# A nanobody against a Desulfoluna methyltransferase

Our target was an S-adenosyl-L-methionine-dependent methyltransferase from Desulfoluna, or possibly one domain of it: MDALQNRFTAIRNALEATICTVQGVEIIEKALMTLAGHPEVLRLAPEAETWRNHLAAARVDGDTEEQEYALLELYRTLHTAGAGYTEEEKKQLDEQKGLHGLSGGLLPLLMTKELVSPDTCMADLGAGNGLQGLLLQCLCPHRHTLQVELSKGHLNAGRLFQRILGIADHRVSWRHGDLFATDLSGVTLLYLYRPVRPSETTLPLYRKLAATIGAMDRPIHLVSVADCLTPHLDPPVSPLYDDGFVTITAVEPRASLTK

Our starting binder was this nanobody, numbered sequentially along its chain: QVQLVESGGGLVQAGGSLRLSCAASGIPLFNFTVAWYRQDPGKQRALVARIINRRRIEYDDSVKGRFTISRDNAKNTVHLQMNSLKPEDTAVYYCNAAVDDVGLEYWGQGTQVTVSS

Folding the sequences together gives this model.
Amino acid sequence: MDALQNRFTAIRNALEATICTVQGVEIIEKALMTLAGHPEVLRLAPEAETWRNHLAAARVDGDTEEQEYALLELYRTLHTAGAGYTEEEKKQLDEQKGLHGLSGGLLPLLMTKELVSPDTCMADLGAGNGLQGLLLQCLCPHRHTLQVELSKGHLNAGRLFQRILGIADHRVSWRHGDLFATDLSGVTLLYLYRPVRPSETTLPLYRKLAATIGAMDRPIHLVSVADCLTPHLDPPVSPLYDDGFVTITAVEPRASLTK
Amino acid sequence: QVQLVESGGGLVQAGGSLRLSCAASGIPLFNFTVAWYRQDPGKQRALVARIINRRRIEYDDSVKGRFTISRDNAKNTVHLQMNSLKPEDTAVYYCNAAVDDVGLEYWGQGTQVTVSS
């Protein structure tokens, strides 16, 4: 426990200092540059070409501050690709107070990497175009990533990204649907970035999801960005890590807990 | 627990300077949009200065050229250097850290700035 918490803290501290020198960032940068060089991606996110060119120039110049800026802008830009919601999807998002098009940033991605093994089965609930899960597959290939998203446009962009990055079909599943109704059987790592705003109408959704997690018969790690889920776990679980933005929790099956 | 703690306010004569500081604990400011707001009695808080995406800085027109916002990531602090102060700058100043569009937002307790004629 203490060793893992120390690694999360070290990642946070390293990113606060210098992003470009953090382990794994070179893999992320290469993946993003590959996407931003592809004509089909540029049709979905034309601004990515600007940031790709900016990043390339900054690398030639050895300008680390410009490299960091361009990398983060490229990441943010690509994360919004495919953001054409239908009128029905927009209505559903409004009714559920859904959040969309949000990048989680490199911090939760690199912390999530520390939880991944070859046997990991991850789910991203409210995945958008699934860029986080695809980058995680690039960083540390693992058994499976389930990408759950309401927007067909985002899901189609995500399938395009997977193909361009050369990530094998069996490593990723794409599901169009309600993230709170997702079957989590076999999931060992759950990622979410505040998919709905907390309110009287949405708190029951988080309570239901927490109950589903608490009833699982296997251990699961939760990575919750801008956390609204962890307080609803029953019995309560103290996080492994919590910095007010990223909350990481290890949930054990009830059968393994001391009463 | 997340805390934003402002300091550096007080009474100063017109034409003087103050340096406001906002110390954060429990959150890594480098992931947040950090801002200073002011509140006049009976009014809503109004933006004074903001740092977005590490580099983009926005100022209200009334303070451009007089106020400078800066961030020290190593100390997890944000500063507002207030020069050429005017009586109109009298207000309570609040530090704010937010991730836009997610509704994750933290406020400090506020610090009083009073500029006498």

However plausible they seem, the structures and binding effects that follow were computed, never measured.

## 1. Arg55 to Lys

We began in the binder's CDR2, changing Arg55 to Lys. The arginine formed salt bridges with the target's Glu65 and Glu66 and lay against its Tyr69.

The change was predicted to be tolerated, with no real difference, so the starting design remained the incumbent, our best so far. Lysine kept the bridge to Glu66 and still leaned on Glu65 and Tyr69. Either long, positive side chain apparently suited this acidic patch.

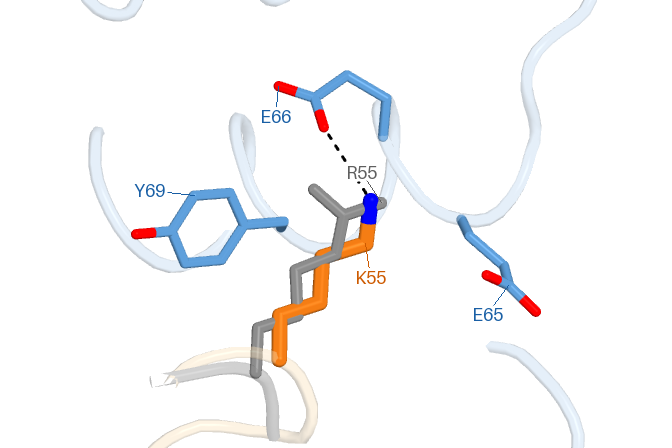
Arg55 to Lys beside target Glu65, Glu66 and Tyr69, with the old side chain gray, the new one orange and the target's residues blue. These views use one predicted model apiece and draw its polar contacts as dashes; the text goes by what most predictions agree on, which may be fewer bonds.

## 2. Leu104 to Arg

Over in CDR3, this step changed Leu104 to Arg. The leucine rested on the target's Ala226 and Phe245.

The result was a large predicted loss, and the incumbent stood. No reliable bound arrangement emerged, so we had no new contacts to inspect. A charged group was probably a poor match for those two nonpolar partners.

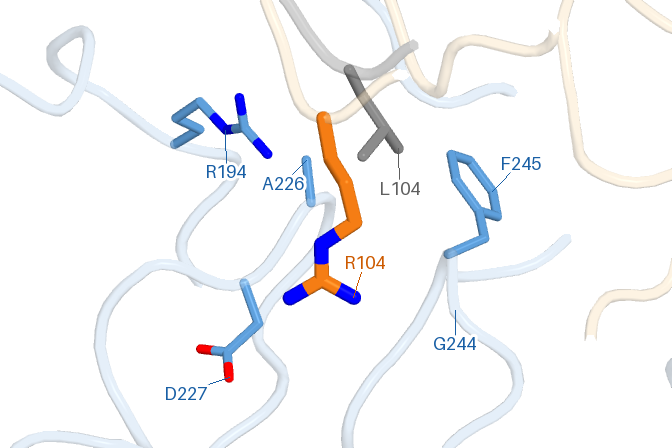
Leu104 to Arg, with target Arg194, Ala226, Asp227 and Phe245.

## 3. Ile27 to Lys and Asp100 to Tyr

Two changes came together here: Ile27 to Lys in CDR1, and Asp100 to Tyr in CDR3. The isoleucine sat against the target's Gly244, while the aspartate only grazed the target's Leu102.

This pair underperformed badly in silico and was dropped. Again the binder could not be placed with confidence. The new charge, the bulky ring or both could have been responsible.

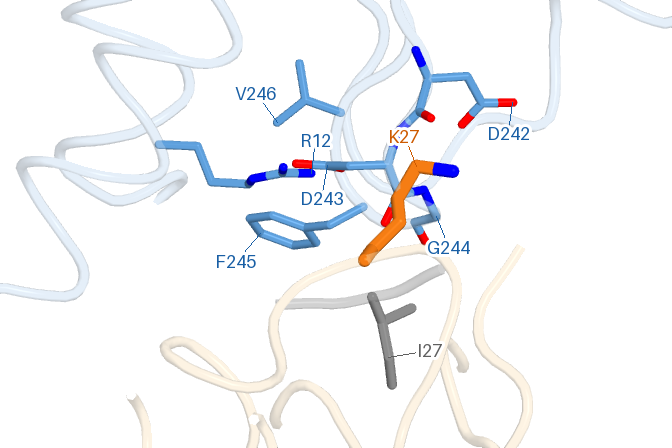
Ile27 to Lys, laid onto the earlier design's pose, near target Arg12, Asp243, Gly244 and Phe245.

## 4. Ile27 to Glu

Next came a single change, Ile27 to Glu, at that same CDR1 contact with the target's Gly244.

It was predicted to be severely damaging, leaving the incumbent in place. The complex had no dependable pose. Glutamate may have been repelled by the target's neighboring Asp243, but since the lysine variant also fared poorly, a simpler inference was that this position preferred a nonpolar side chain.

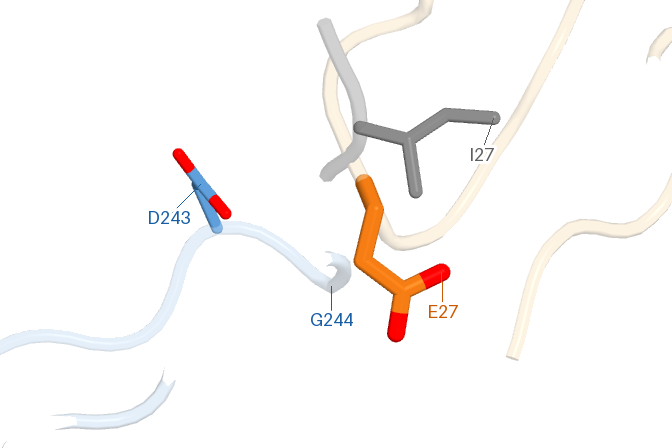
Ile27 to Glu, with target Asp243 and Gly244.

## 5. Asn31 to Leu

Further along CDR1, we changed Asn31 to Leu. The asparagine's one partner on the target was Phe245.

Leucine brought a predicted gain, and this design became the incumbent. It touched both Phe245 and the target's Leu107. Meanwhile, the binder's Arg54 gained a hydrogen bond to the backbone of target Glu16, and framework Asn73 settled against that same residue. Most likely, a greasy side chain fitted these two hydrophobic neighbors better than an amide had.

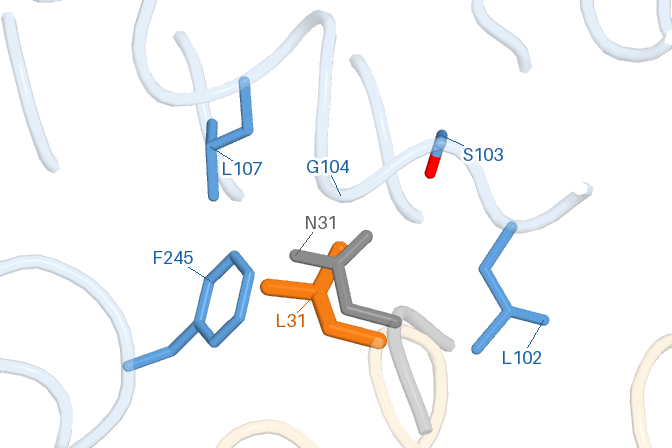
Asn31 to Leu among target Leu102, Ser103, Leu107 and Phe245.

## 6. Leu31 to Tyr and Val99 to Ile

This step paired Leu31 to Tyr in CDR1 with Val99 to Ile in CDR3. Both old residues contacted the target's Phe245, and the leucine also reached its Leu107.

In silico, the variant underperformed the incumbent, so neither change was kept. Both new residues retained the old partners, and the binder's Pro28 now met Phe245 too. However, binder Phe30 lost target Arg12, and binder Asn73 lost target Glu16. Extra bulk may have nudged the binder off that helix, though we could not say which change mattered.

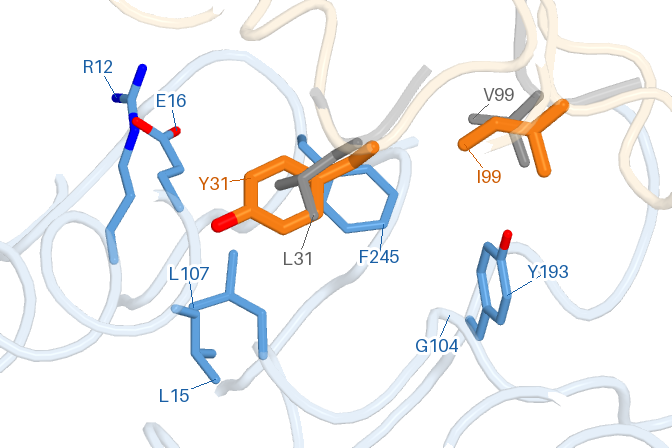
Leu31 to Tyr and Val99 to Ile, with target Arg12, Glu16, Leu107 and Phe245.

## 7. Ile27 to Val and Gly103 to Asp

Here we combined Ile27 to Val in CDR1 with Gly103 to Asp in CDR3. The isoleucine lay on the target's Gly244, and the glycine's backbone hydrogen-bonded to the target's Arg194.

The combination was predicted to be damaging, and the incumbent stayed. Yet both contacts survived, and the aspartate even added a salt bridge to target Arg197. The contacts did not explain the result, and neither change could be singled out.

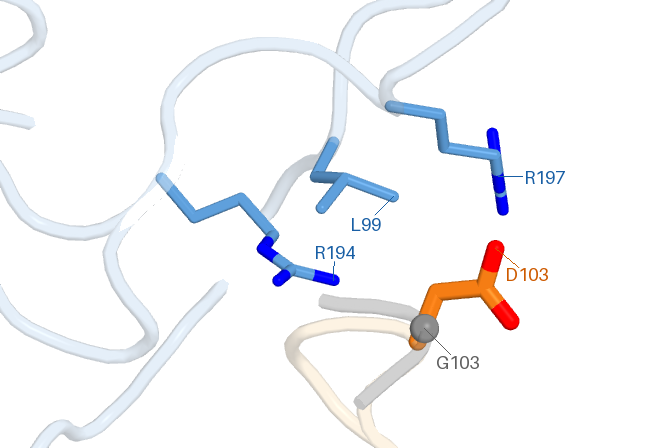
Gly103 to Asp, with target Leu99, Arg194 and Arg197.

## 8. Leu31 to Ile and Asn53 to Asp

We then changed Leu31 to Ile in CDR1 and Asn53 to Asp in CDR2. The leucine contacted the target's Leu107 and Phe245; the asparagine merely brushed its Tyr69, Glu73 and Leu102.

Together they outperformed the incumbent in silico, and both were carried forward. Isoleucine kept the same two partners, while aspartate sat near the like charge of target Glu73, normally an unfavorable arrangement. Binder Leu104 picked up target Phe245, and binder Arg54 lost its hydrogen bond to target Glu16. These contacts offered no clear reason, and the credit belonged to the pair.

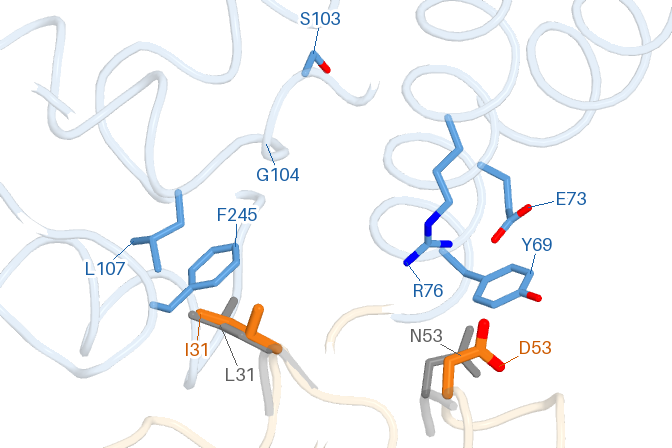
Leu31 to Ile and Asn53 to Asp, with target Tyr69, Glu73, Arg76, Leu107 and Phe245.

## 9. Arg55 to Gln

Back in CDR2, the change was Arg55 to Gln. In the incumbent, the arginine formed a salt bridge with the target's Glu66 and lay against its Tyr69.

A predicted loss followed, so arginine stayed. Glutamine still touched Tyr69, but the salt bridge was gone, as was the contact between binder Leu104 and target Phe245. Recall that lysine had been tolerated here: the positive charge seemed to be what counted.

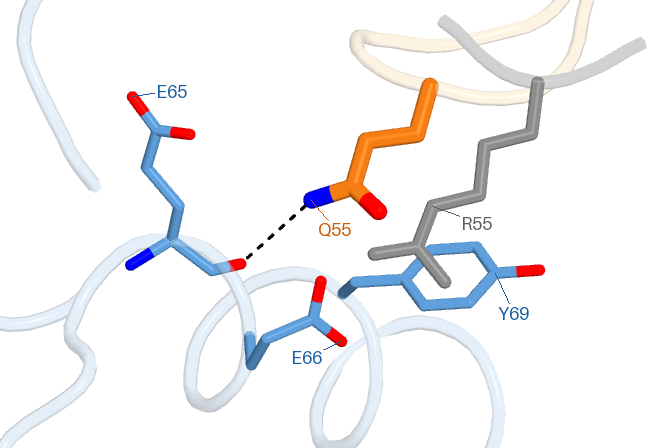
Arg55 to Gln, with target Glu65, Glu66 and Tyr69.

## 10. Asp100 to Ser

In CDR3, we changed Asp100 to Ser. The aspartate had no consistent partner on the target.

Serine was predicted to be advantageous, giving us a new incumbent. It hydrogen-bonded to the backbone of target Glu95, and its own backbone bonded to target Arg197. In CDR1, Phe30 and Ile31 both reached target Leu102, and Ile31 gained a backbone hydrogen bond to target Ser103, although binder Leu104 let go of target Phe245. A small, neutral hydroxyl could presumably donate a hydrogen bond where a carboxylate could not, letting the loops settle closer.

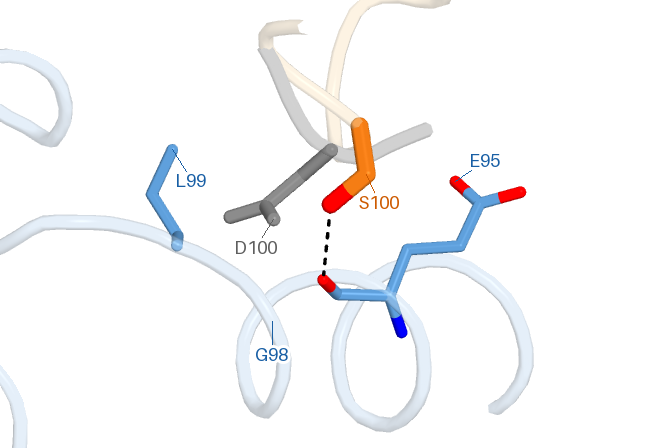
Asp100 to Ser, with target Glu95, Gly98 and Leu99.

## 11. Ile31 to Asn

This step changed Ile31 to Asn, the starting residue at this CDR1 position. By now the isoleucine touched the target's Leu102, Ser103, Leu107 and Phe245, and its backbone bonded to Ser103.

The predicted loss was large, and isoleucine was retained. The binder shifted on the target, and asparagine kept only Phe245. Binder Phe30 lost target Arg12 and Leu102, and binder Thr33 lost a hydrogen bond to the backbone of target Gly98. The hydrophobic side chain had apparently been anchoring the whole loop.

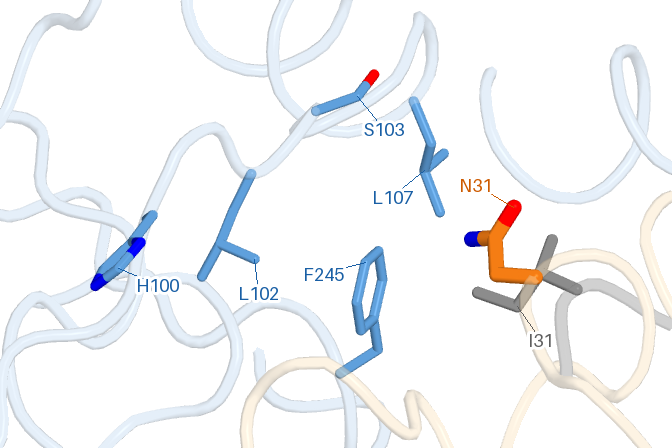
Ile31 to Asn, with target Leu102, Ser103, Leu107 and Phe245.

## 12. Pro28 to Ala

Staying in CDR1, we changed Pro28 to Ala. The proline ring lay against the target's Arg12 and Asp243.

Alanine underperformed by a wide margin in silico, and the incumbent held. It touched only Arg12. The binder's Phe30 and Ile31 both lost target Leu102, and its Thr33 lost the bond to target Gly98. Because proline restricts the backbone, it had probably been shaping the loop as well as supplying contact surface.

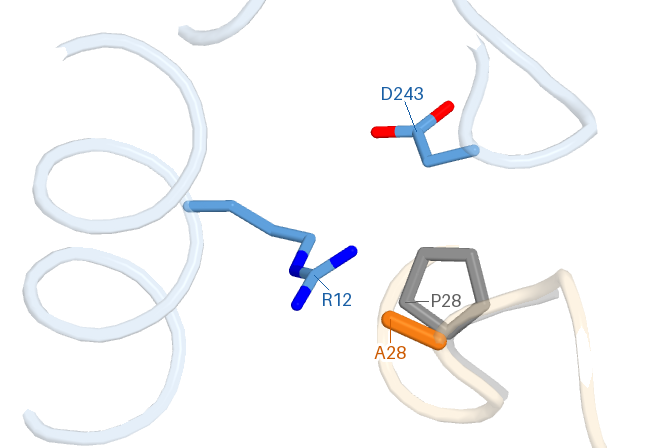
Pro28 to Ala, with target Arg12 and Asp243.

## 13. Ile31 to Val

Now consider Ile31 to Val, which removed one carbon from the CDR1 residue that met the target's Leu102, Ser103, Leu107 and Phe245.

This was predicted to be damaging, so we kept isoleucine. Valine reached only Phe245. Binder Phe30 lost target Leu102, and binder Thr33 and Arg56 lost hydrogen bonds to the target's backbone at Gly98 and Lys97, respectively. Being nonpolar was seemingly not enough; the side chain also needed the reach of leucine or isoleucine.

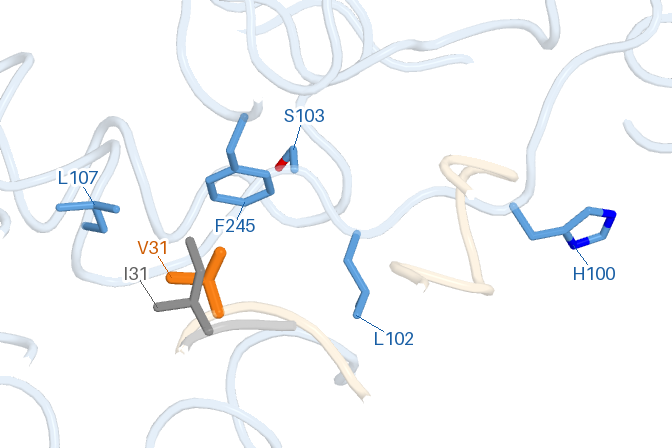
Ile31 to Val, with target Leu102, Ser103, Leu107 and Phe245.

## 14. Asp53 to Gln

In CDR2, we changed Asp53 to Gln. The aspartate sat close to the target's similarly charged Glu73.

The variant showed a large predicted loss and was set aside. Glutamine hydrogen-bonded to target Arg76, and binder Arg54 gained bonds to the backbone of target Leu15 and Glu16. But binder Phe30 and Ile31 lost target Leu102, and Ile31 lost its bond to target Ser103. Perhaps a side chain longer than asparagine or aspartate won its local contact at the expense of CDR1's fit.

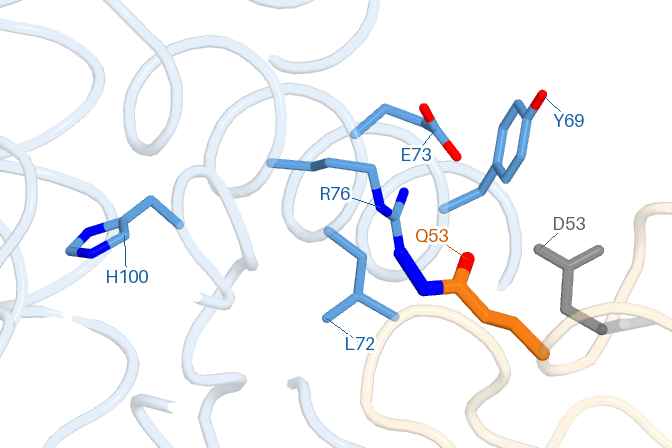
Asp53 to Gln, with target Tyr69, Glu73 and Arg76.

## What the predictions favored

The best design came from step 10 and carried Asn31 to Ile, Asn53 to Asp and Asp100 to Ser. It far outperformed the starting nanobody in silico, with a confidently modelled interface.

Its sequence was: QVQLVESGGGLVQAGGSLRLSCAASGIPLFIFTVAWYRQDPGKQRALVARIIDRRRIEYDDSVKGRFTISRDNAKNTVHLQMNSLKPEDTAVYYCNAAVSDVGLEYWGQGTQVTVSS

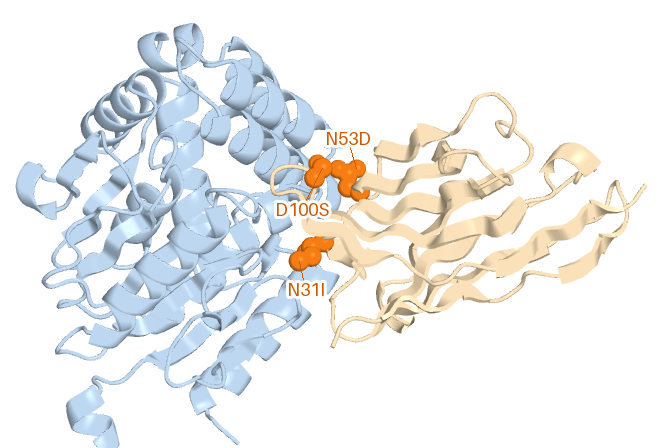
The whole final complex, with the target pale blue, the binder pale orange and the side chains that differ from the start as orange spheres.

So what did this target want? The predictions favored a hydrophobic CDR1: Ile27 on target Gly244, a rigid Pro28 against target Arg12 and Asp243, and isoleucine or leucine at 31, reaching target Leu107 and Phe245. Binder Phe30 and Phe32 added to that surface, though neither was varied.

In CDR2, they favored a positive charge at 55, facing target Glu66, and a short side chain at 53. In CDR3, they favored a small hydrogen-bond donor at 100 and a nonpolar Leu104 against target Ala226, with the unchanged Asp101 and Val102 resting on target Tyr193.

The things to avoid in the binder were charge at 27 or 104, a short or polar residue at 31, alanine at 28, and glutamine at 53 or 55. A new salt bridge or hydrogen bond did not guarantee a predicted gain, and keeping CDR1 seated on the target's hydrophobic patch appeared to matter more.